# Editing a minibinder against a Mycobacteriales AMP-binding protein

Target, an AMP-binding protein from Mycobacteriales (possibly one domain of it): LHGGRVVVVPDEVTRSPQDFHALLVDERVSVLTQTPSAVAALSAQGLESVALLLGGEACPPEVVDRWAPGRVMINAYGPTE

Starting binder: DSRSIKSAEIRRDKDGNHIEIILTLESGSIIRLIFEFENGLLVDVRGEADKESDQEFAEDIAKALKEFLLRLQKEGRPITFASAFPLQ

The predicted pose of the binder on its target:
């Protein structure tokens, strides 16, 4: 029995914020691992149910302000922000 | 306390009952987030750190994720992981 689905996001999709956003919505993603730069380019609309595990770079305060409220967001800021 | 994530890798166990997220911290420490499924449903999330000083942080992350994902599951939402970090 398999629990949970894993989606590997193609590089070409990550280079298009609109395509990336659409994939995350269409696949009903619950947990995303990604860099702050890639997330900074995305609209948060429609992704309110996505937990973020961000790494690979420092997370700019602007990204934290936009994404952390109301969600689980892990990087230097932890889930209690 | 800054425990920045350097990289993350998502693995599915051969038996299909676990998904693990392996976090490498900037310090070089490893945290494993273990998502346990039974009959296709998430039942637990555990955090295990290779350094004892990181164990409480690992457990805090796992607890937050468990609460969040179990709520989504109760609402009928699937549990889907997406990774855009390069796979090793």
């Amino acid at each position: 029995l398999h629990g949970g689905r894993v989606v590997v996001v193609p590089d070409e999709v990550t280079r298009s914020p609109q395509d990336f956003h659409a994939l995350l919505v269409d696949e009903r993603v619950s947990v995303l691992t990604q860099t702050p730069s890639a997330v900074a380019a995305l609209s948060a609309q429609g992704l309110e149910s996505v937990a973020l595990l961000l790494g690979g770079e420092a997370c700019p305060p602007e990204v934290v302000d936009r994404w952390a409220p109301g969600r689980v967001m892990i990087n230097a800021y932890g889930p209690t922000e | 306390d800054s425990r920045s994530i350097k990289s993350a890798e998502i693995r599915r166990d051969k038996d299909g009952n676990h998904i693990e997220i392996i976090l490498t911290l900037e310090s070089g420490s490893i945290i494993r987030l273990i998502f346990e499924f039974e009959n296709g449903l998430l039942v637990d999330v555990r955090g295990e750190a290779d350094k004892e000083s990181d164990q409480e942080f690992a457990e805090d992350i796992a607890k937050a994720l468990k609460e969040f994902l179990l709520r989504l599951q109760k609402e009928g939402r699937p549990i889907t992981f997406a990774s855009a970090f390069p796979l090793q």

Nothing here is measured; every structure and outcome is a prediction.

## Arg3His, Ala64Gly and Phe81His

Do Arg3His, Ala64Gly and Phe81His make a better or a worse binder?

A worse one, by prediction. His81 keeps its strand's backbone hydrogen bonds but loses phenylalanine's packing against target Val6. Gly64, in the binder's helix, only grazes target Val72, His3 has no steady partner, and the binder shifts. Lost nonpolar packing is a plausible cause, though no edit is isolated.

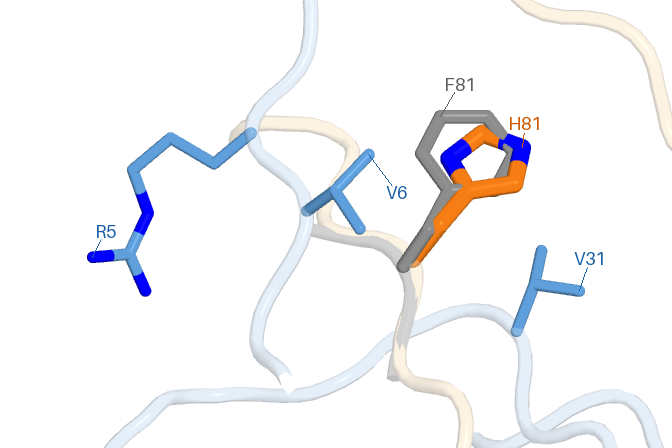
Phe81His near target Arg5, Val6 and Val31, with the old side chain gray, the new one orange and target residues blue. The close-ups each come from a single predicted structure, whose polar contacts are dashed; a bond that most other predictions lack is treated as absent in the text.

## Asn39Ile

Is Asn39Ile a predicted gain, loss or wash?

A wash. Either side chain on this binder loop only brushes target Leu1, so the added hydrophobic surface probably has little to cover. The starting binder remains the parent sequence.

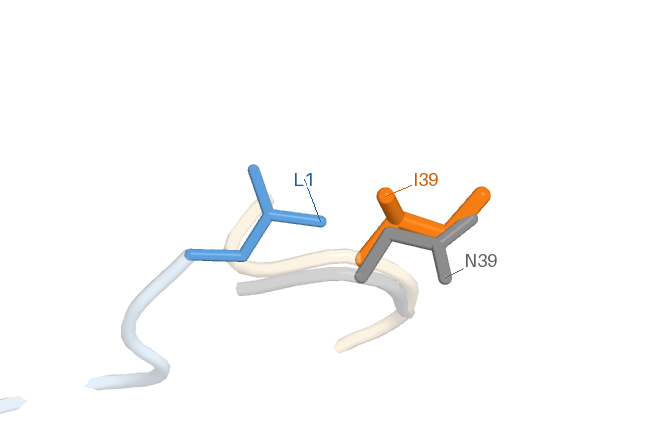
Asn39Ile beside target Leu1.

## Leu33Glu, Phe68Thr and Ala82Gly

After Leu33Glu, Phe68Thr and Ala82Gly, does predicted binding go down?

Yes, it goes down. The binder's helical Phe68 rests against target Ser49, Val50, Ala51 and Val72, whereas the shorter threonine just reaches Val72. Gly82 keeps its backbone bonds but gives up packing with target Val29. Glu33 loses a faint contact with target Leu53. Each edit removes nonpolar surface, so any could contribute.

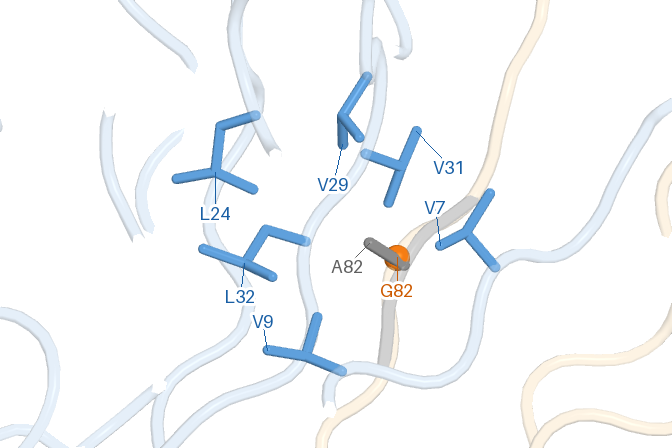
Ala82Gly among target Val7, Val9, Val29 and Leu32.

## Ala84Leu

Should Ala84Leu be avoided?

Yes, predicted binding drops. Binder Ala84, just past the last strand, touches target Val9 and makes a backbone bond to target Thr33. With leucine the binder sits differently, placing this residue against target Cys59, Met73 and Asn75. The original arrangement seems to suit leucine poorly, though the contacts do not show why.

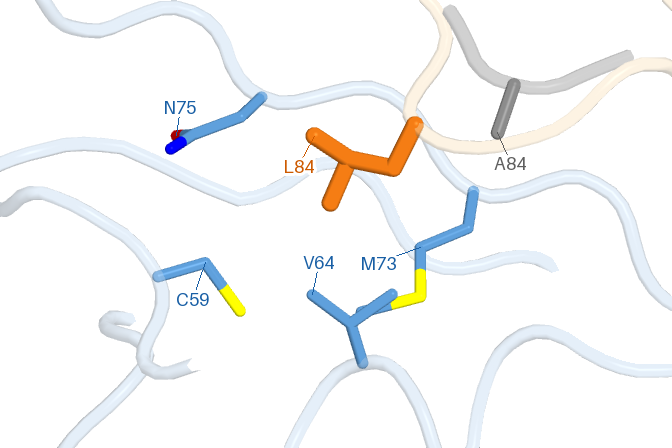
Ala84Leu near target Cys59, Met73 and Asn75, with the old binder laid onto the new pose.

## Ala8Leu, Phe68Gln and Ala84Tyr

Is predicted binding better after Ala8Leu, Phe68Gln and Ala84Tyr, or not?

Not better; it is about unchanged. Binder Leu8 extends alanine's contact with target Thr33 to Leu53 and Gly55. Gln68 trades some packing for hydrogen bonds to the backbone of target Ser49 and Val72. Tyr84 keeps the backbone bond to target Thr33 and gains a hydrogen bond to Asp11, so bulk alone is unlikely to explain leucine's result there.

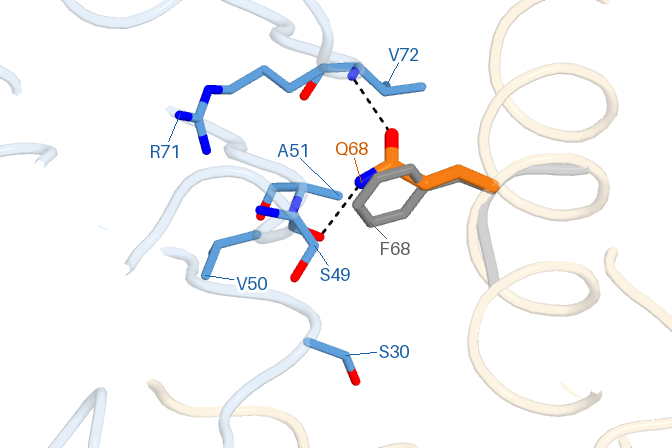
Phe68Gln near target Ser49, Ala51 and Val72.

## Ala82Val, Ser83Pro and Ala84Pro

What happens to binding with Ala82Val, Ser83Pro and Ala84Pro?

It is predicted to fall. Binder Val82 adds packing with target Val9 and Leu32, but Pro83 loses the backbone bonds to target Val7 and Val9, and Pro84 the one to Thr33. Proline has no amide hydrogen to donate, so disrupted strand pairing is the likeliest explanation.

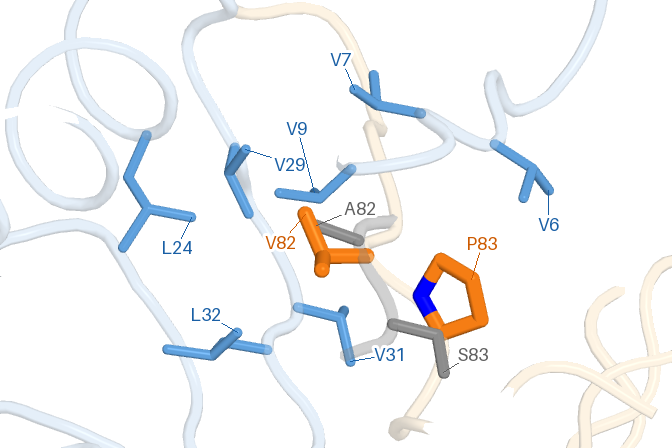
Ala82Val and Ser83Pro near target Val6, Val7, Val9 and Leu32.

## Ile5His, Phe37Ser and Ala82Ile

Would you expect a better or a worse binder from Ile5His, Phe37Ser and Ala82Ile?

A far worse one, in the model. His5 loses isoleucine's packing with target Leu54, Gly55 and Ile74 and its backbone bond to Gly56. Ser37 cannot cover target Gly3 and Gly4 as the ring does. Ile82 reaches more nonpolar residues but loses its backbone bond to target Thr33. The damage may well be shared.

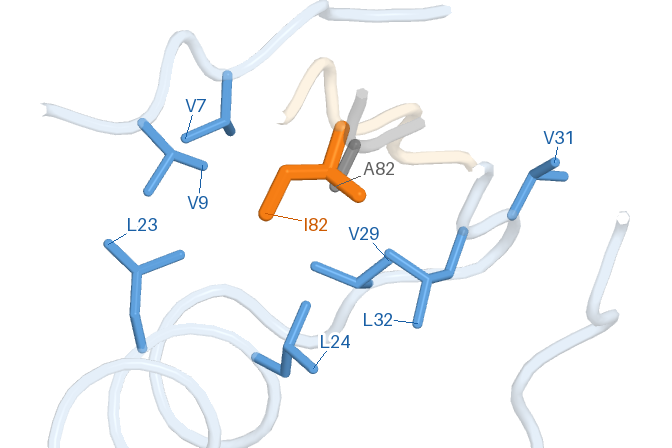
Ala82Ile among target Val7, Val9, Leu24, Val29 and Leu32.

## Lys6Ala, Leu69Tyr and Phe85Tyr

Do Lys6Ala, Leu69Tyr and Phe85Tyr add up to a predicted gain, loss or wash?

A large loss, and the binder can no longer be placed reliably. In the parent sequence, Lys6 bonds through its backbone to target Gly56, Leu69 leans on target Val31, and Phe85 covers target Thr33, Gln34, Thr35 and Gly55. Either tyrosine might crowd its site, but there are no dependable new contacts to check.

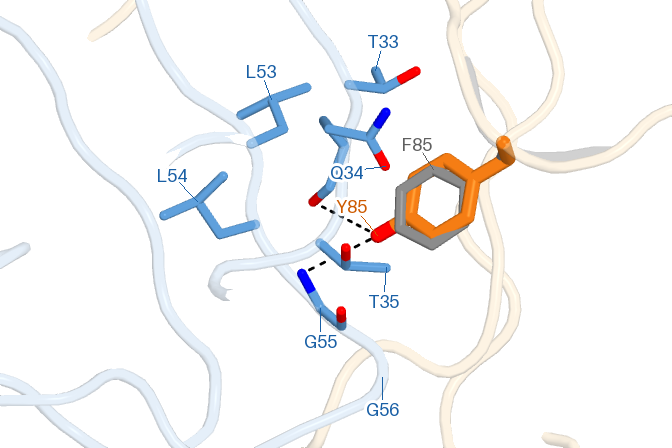
Phe85Tyr near target Thr33, Gln34, Thr35 and Gly55.

## Arg12Tyr

Does Arg12Tyr lower predicted binding?

No, it stays level. Arg12, on the binder's first strand, hydrogen-bonds to the backbone of target Gly3 and Gly4. Tyrosine lies against target Val6 instead, while binder Gly16 gains a backbone bond to Gly4. The arginine's bonds appear replaceable.

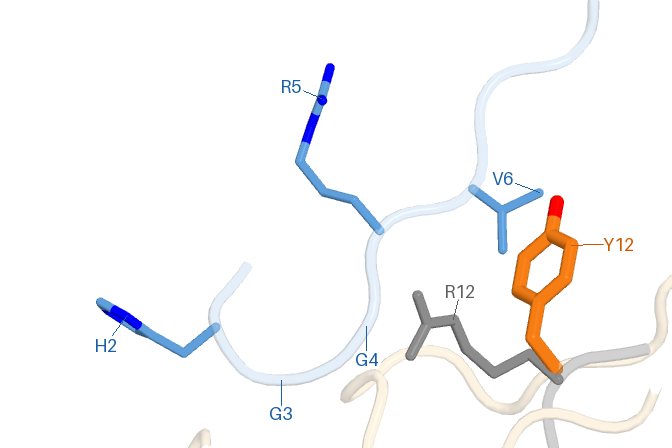
Arg12Tyr near target Gly3, Gly4 and Val6.

## Arg12Ala, Asp15Glu and Phe85His

Should Arg12Ala, Asp15Glu and Phe85His be avoided?

Not necessarily; together they are predicted to be neutral. Binder Ala12 drops arginine's hydrogen bonds, Glu15 skims target His2 and Gly3, and His85 keeps only light contact with target Asp11 and Gln34. The contacts do not explain why losing phenylalanine's packing costs so little.

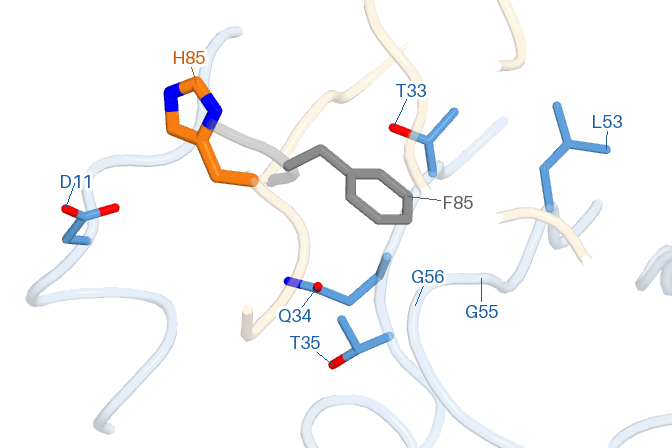
Phe85His near target Asp11, Thr33 and Gln34.

## Gly16Gln, Thr80Tyr and Ala82Met

Is binding expected to improve with Gly16Gln, Thr80Tyr and Ala82Met?

No, it is predicted to stay much the same. Binder Met82 reaches beyond target Val29 to Val7, Val9, Leu23, Leu24 and Leu32. Tyr80 loses threonine's hydrogen bond to target Arg5 and swaps Val29 for Arg28, while loop residue Gln16 stays peripheral. Some neighboring backbone bonds disappear, perhaps offsetting the added packing.

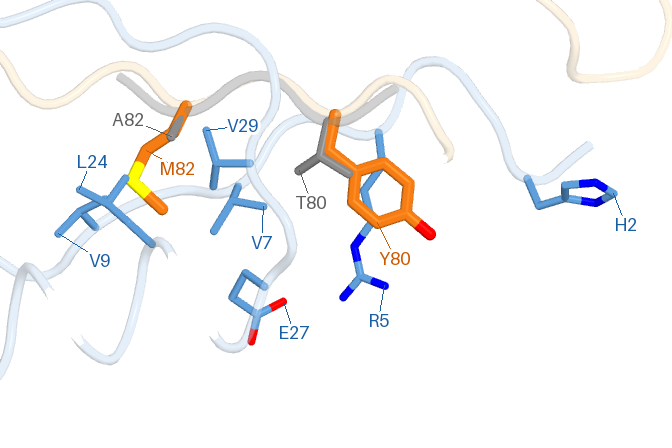
Ala82Met and Thr80Tyr near target Arg5, Val7, Leu24 and Val29.

## Ser4Thr, Ala82Leu and Phe85Leu

What happens to binding in the design with Ser4Thr, Ala82Leu and Phe85Leu?

It likely stays put. Binder Thr4 settles against target Ala76, and Leu82 enters the nonpolar pocket around target Val7, Val9, Phe20 and Leu32. Leu85 keeps phenylalanine's partners and adds a backbone bond to target Thr33, but binder Ser83 loses its bond to target Val7. Filling the pocket again brings no net predicted benefit.

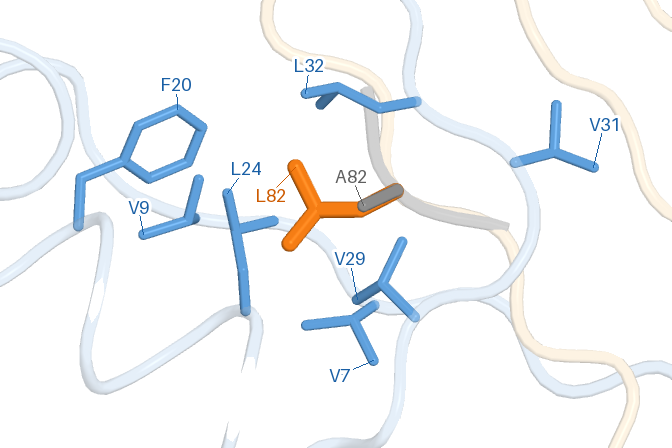
Ala82Leu among target Val7, Val9, Phe20 and Leu32.

## Ile21Val

Does Ile21Val make a better or a worse binder?

Neither; the prediction stays comparable. One carbon shorter, this residue on the binder's second strand loosens its contact with target Thr33 and Leu53. Close packing here seems dispensable.

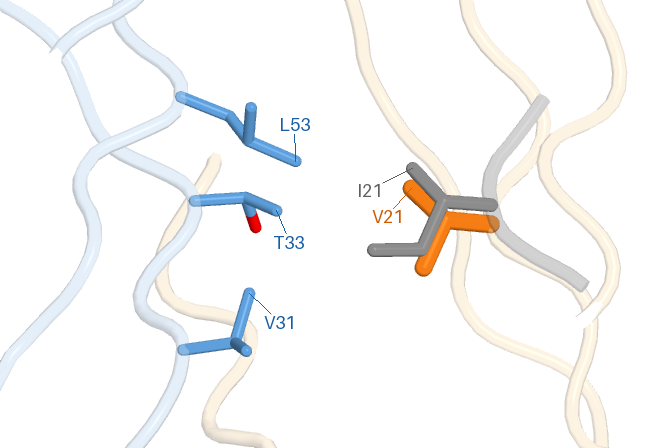
Ile21Val near target Thr33 and Leu53.

## Phe68His

Is Phe68His a gain, loss or wash in the prediction?

A gain. Histidine gives up contact with target Val50 and Ala51 but keeps a ring against Ser49 and Val72, and it hydrogen-bonds to the Ser49 backbone. That combination probably suits a site mixing nonpolar surface with exposed backbone. Threonine offers little of either interaction, while glutamine offers both without a ring, though each comes with other edits. This design becomes the parent sequence.

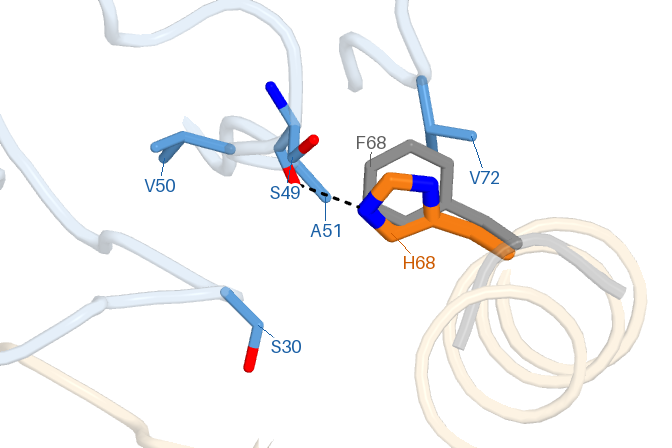
Phe68His near target Ser49, Val50, Ala51 and Val72.

## Ile61Met

After Ile61Met, does predicted binding go down?

No, it holds level. Both side chains reach from the binder's helix to target Ile74, suggesting that either nonpolar shape serves. The edit is not kept.

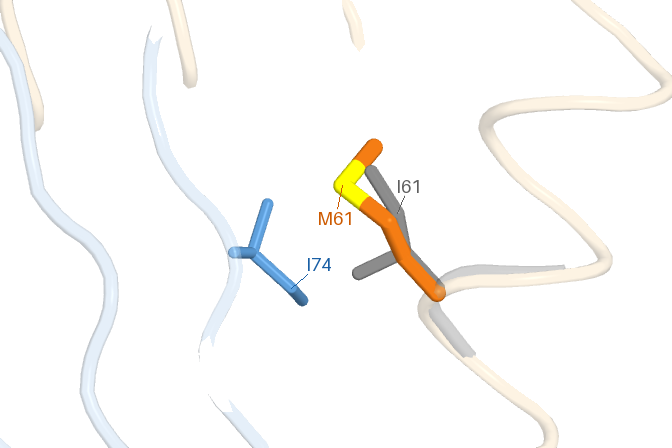
Ile61Met beside target Ile74.

## Asp1Ser, Thr80Val and Ser83Asn

Should Asp1Ser, Thr80Val and Ser83Asn be avoided?

No, they boost predicted binding. Binder Val80 loses the hydrogen bond to target Arg5 but keeps its backbone bonds and packs against Arg5, Arg28 and Val29; arginine's hydrocarbon stem can suit a nonpolar neighbor. Asn83 exchanges a backbone bond to target Val9 for a hydrogen bond to Thr33. Ser1 hardly meets the target. No edit can claim the gain alone, and all three join the parent sequence.

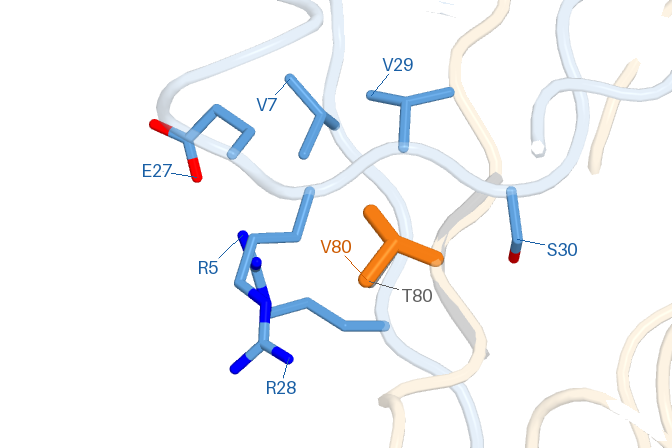
Thr80Val near target Arg5, Arg28 and Val29.

## Arg3His, Asp60Tyr and Phe85Leu

Is predicted binding better after Arg3His, Asp60Tyr and Phe85Leu, or not?

Better, yes. On the binder's helix, Asp60 has no steady partner, but Tyr60 packs against target Ile74, as Phe57 now does too. Leu85 again keeps phenylalanine's packing and adds a backbone bond to target Thr33, while His3 stays clear of the target. Covering Ile74 plausibly helps, though the tyrosine is not tested alone. All three edits join the parent sequence.

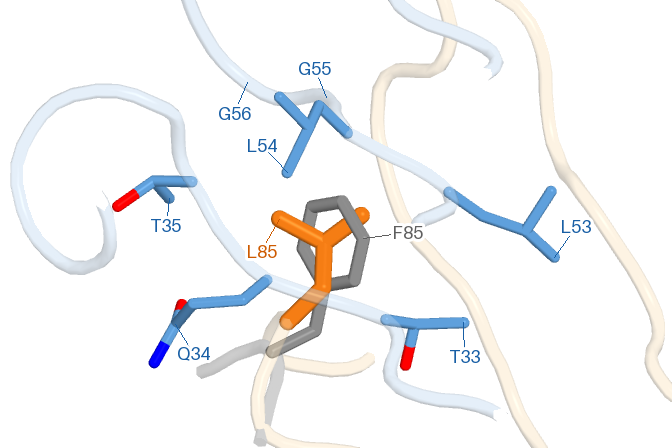
Phe85Leu near target Thr33, Gln34, Thr35 and Gly55.

## Asn17His, Leu65Ile and Arg77Lys

What happens to binding with Asn17His, Leu65Ile and Arg77Lys?

It likely stays put. Binder Ile65 meets target Leu53 just as leucine does, and position 17 remains without a steady partner. Lys77 loses arginine's hydrogen bond to target Ser49 but eases away from the like-charged Arg28, effects that may cancel. These edits are not kept.

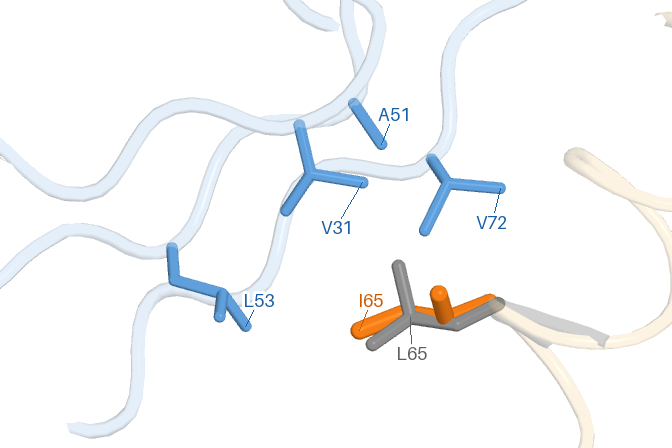
Leu65Ile near target Val31, Leu53 and Val72.

## The resulting binder

The best design carries Asp1Ser, Arg3His, Asp60Tyr, Phe68His, Thr80Val, Ser83Asn and Phe85Leu. Its modelled interface is confident, and it is predicted to bind far better than the starting binder.

Final binder: SSHSIKSAEIRRDKDGNHIEIILTLESGSIIRLIFEFENGLLVDVRGEADKESDQEFAEYIAKALKEHLLRLQKEGRPIVFANALPLQ

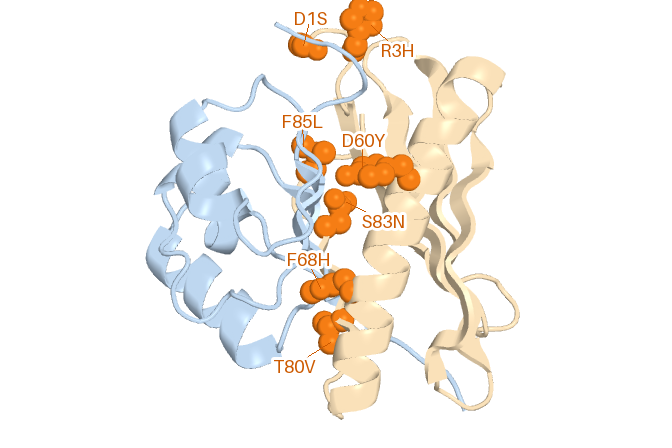
The whole final complex, with the target pale blue, the binder pale orange and side chains that differ from the start as orange spheres.

## What this target wants from a binder

The predictions favor intact backbone pairing from binder positions 79 to 85, running between target Arg5 to Val7 and Ser30 to Thr33. The best design has valine at 80, phenylalanine at 81, alanine at 82 and 84, asparagine at 83 and leucine at 85. Leucine or methionine at 82 appears tolerated, without evident reward.

On the binder's helix, they favor histidine at 68, which both packs and bonds to the target's Ser49 backbone. This is the only gain traced to a single edit. Elsewhere the favored surface is mostly nonpolar: binder Phe57, Tyr60 and Ile61 cover target Ile74, Ala64 meets Val72, Leu65 meets Leu53, and Leu69 meets Val31. Binder Ile5 and Phe37 lie against the target's glycine-containing loops, while positions 12, 21 and 39 appear forgiving.

The predictions argue against leucine at binder position 84. With less certainty, because the edits come in groups, they also disfavor prolines at 83 and 84, glycine or β-branched residues at 82, tyrosine at 69 or 85, and stripping nonpolar surface from 5, 37, 64 or 81.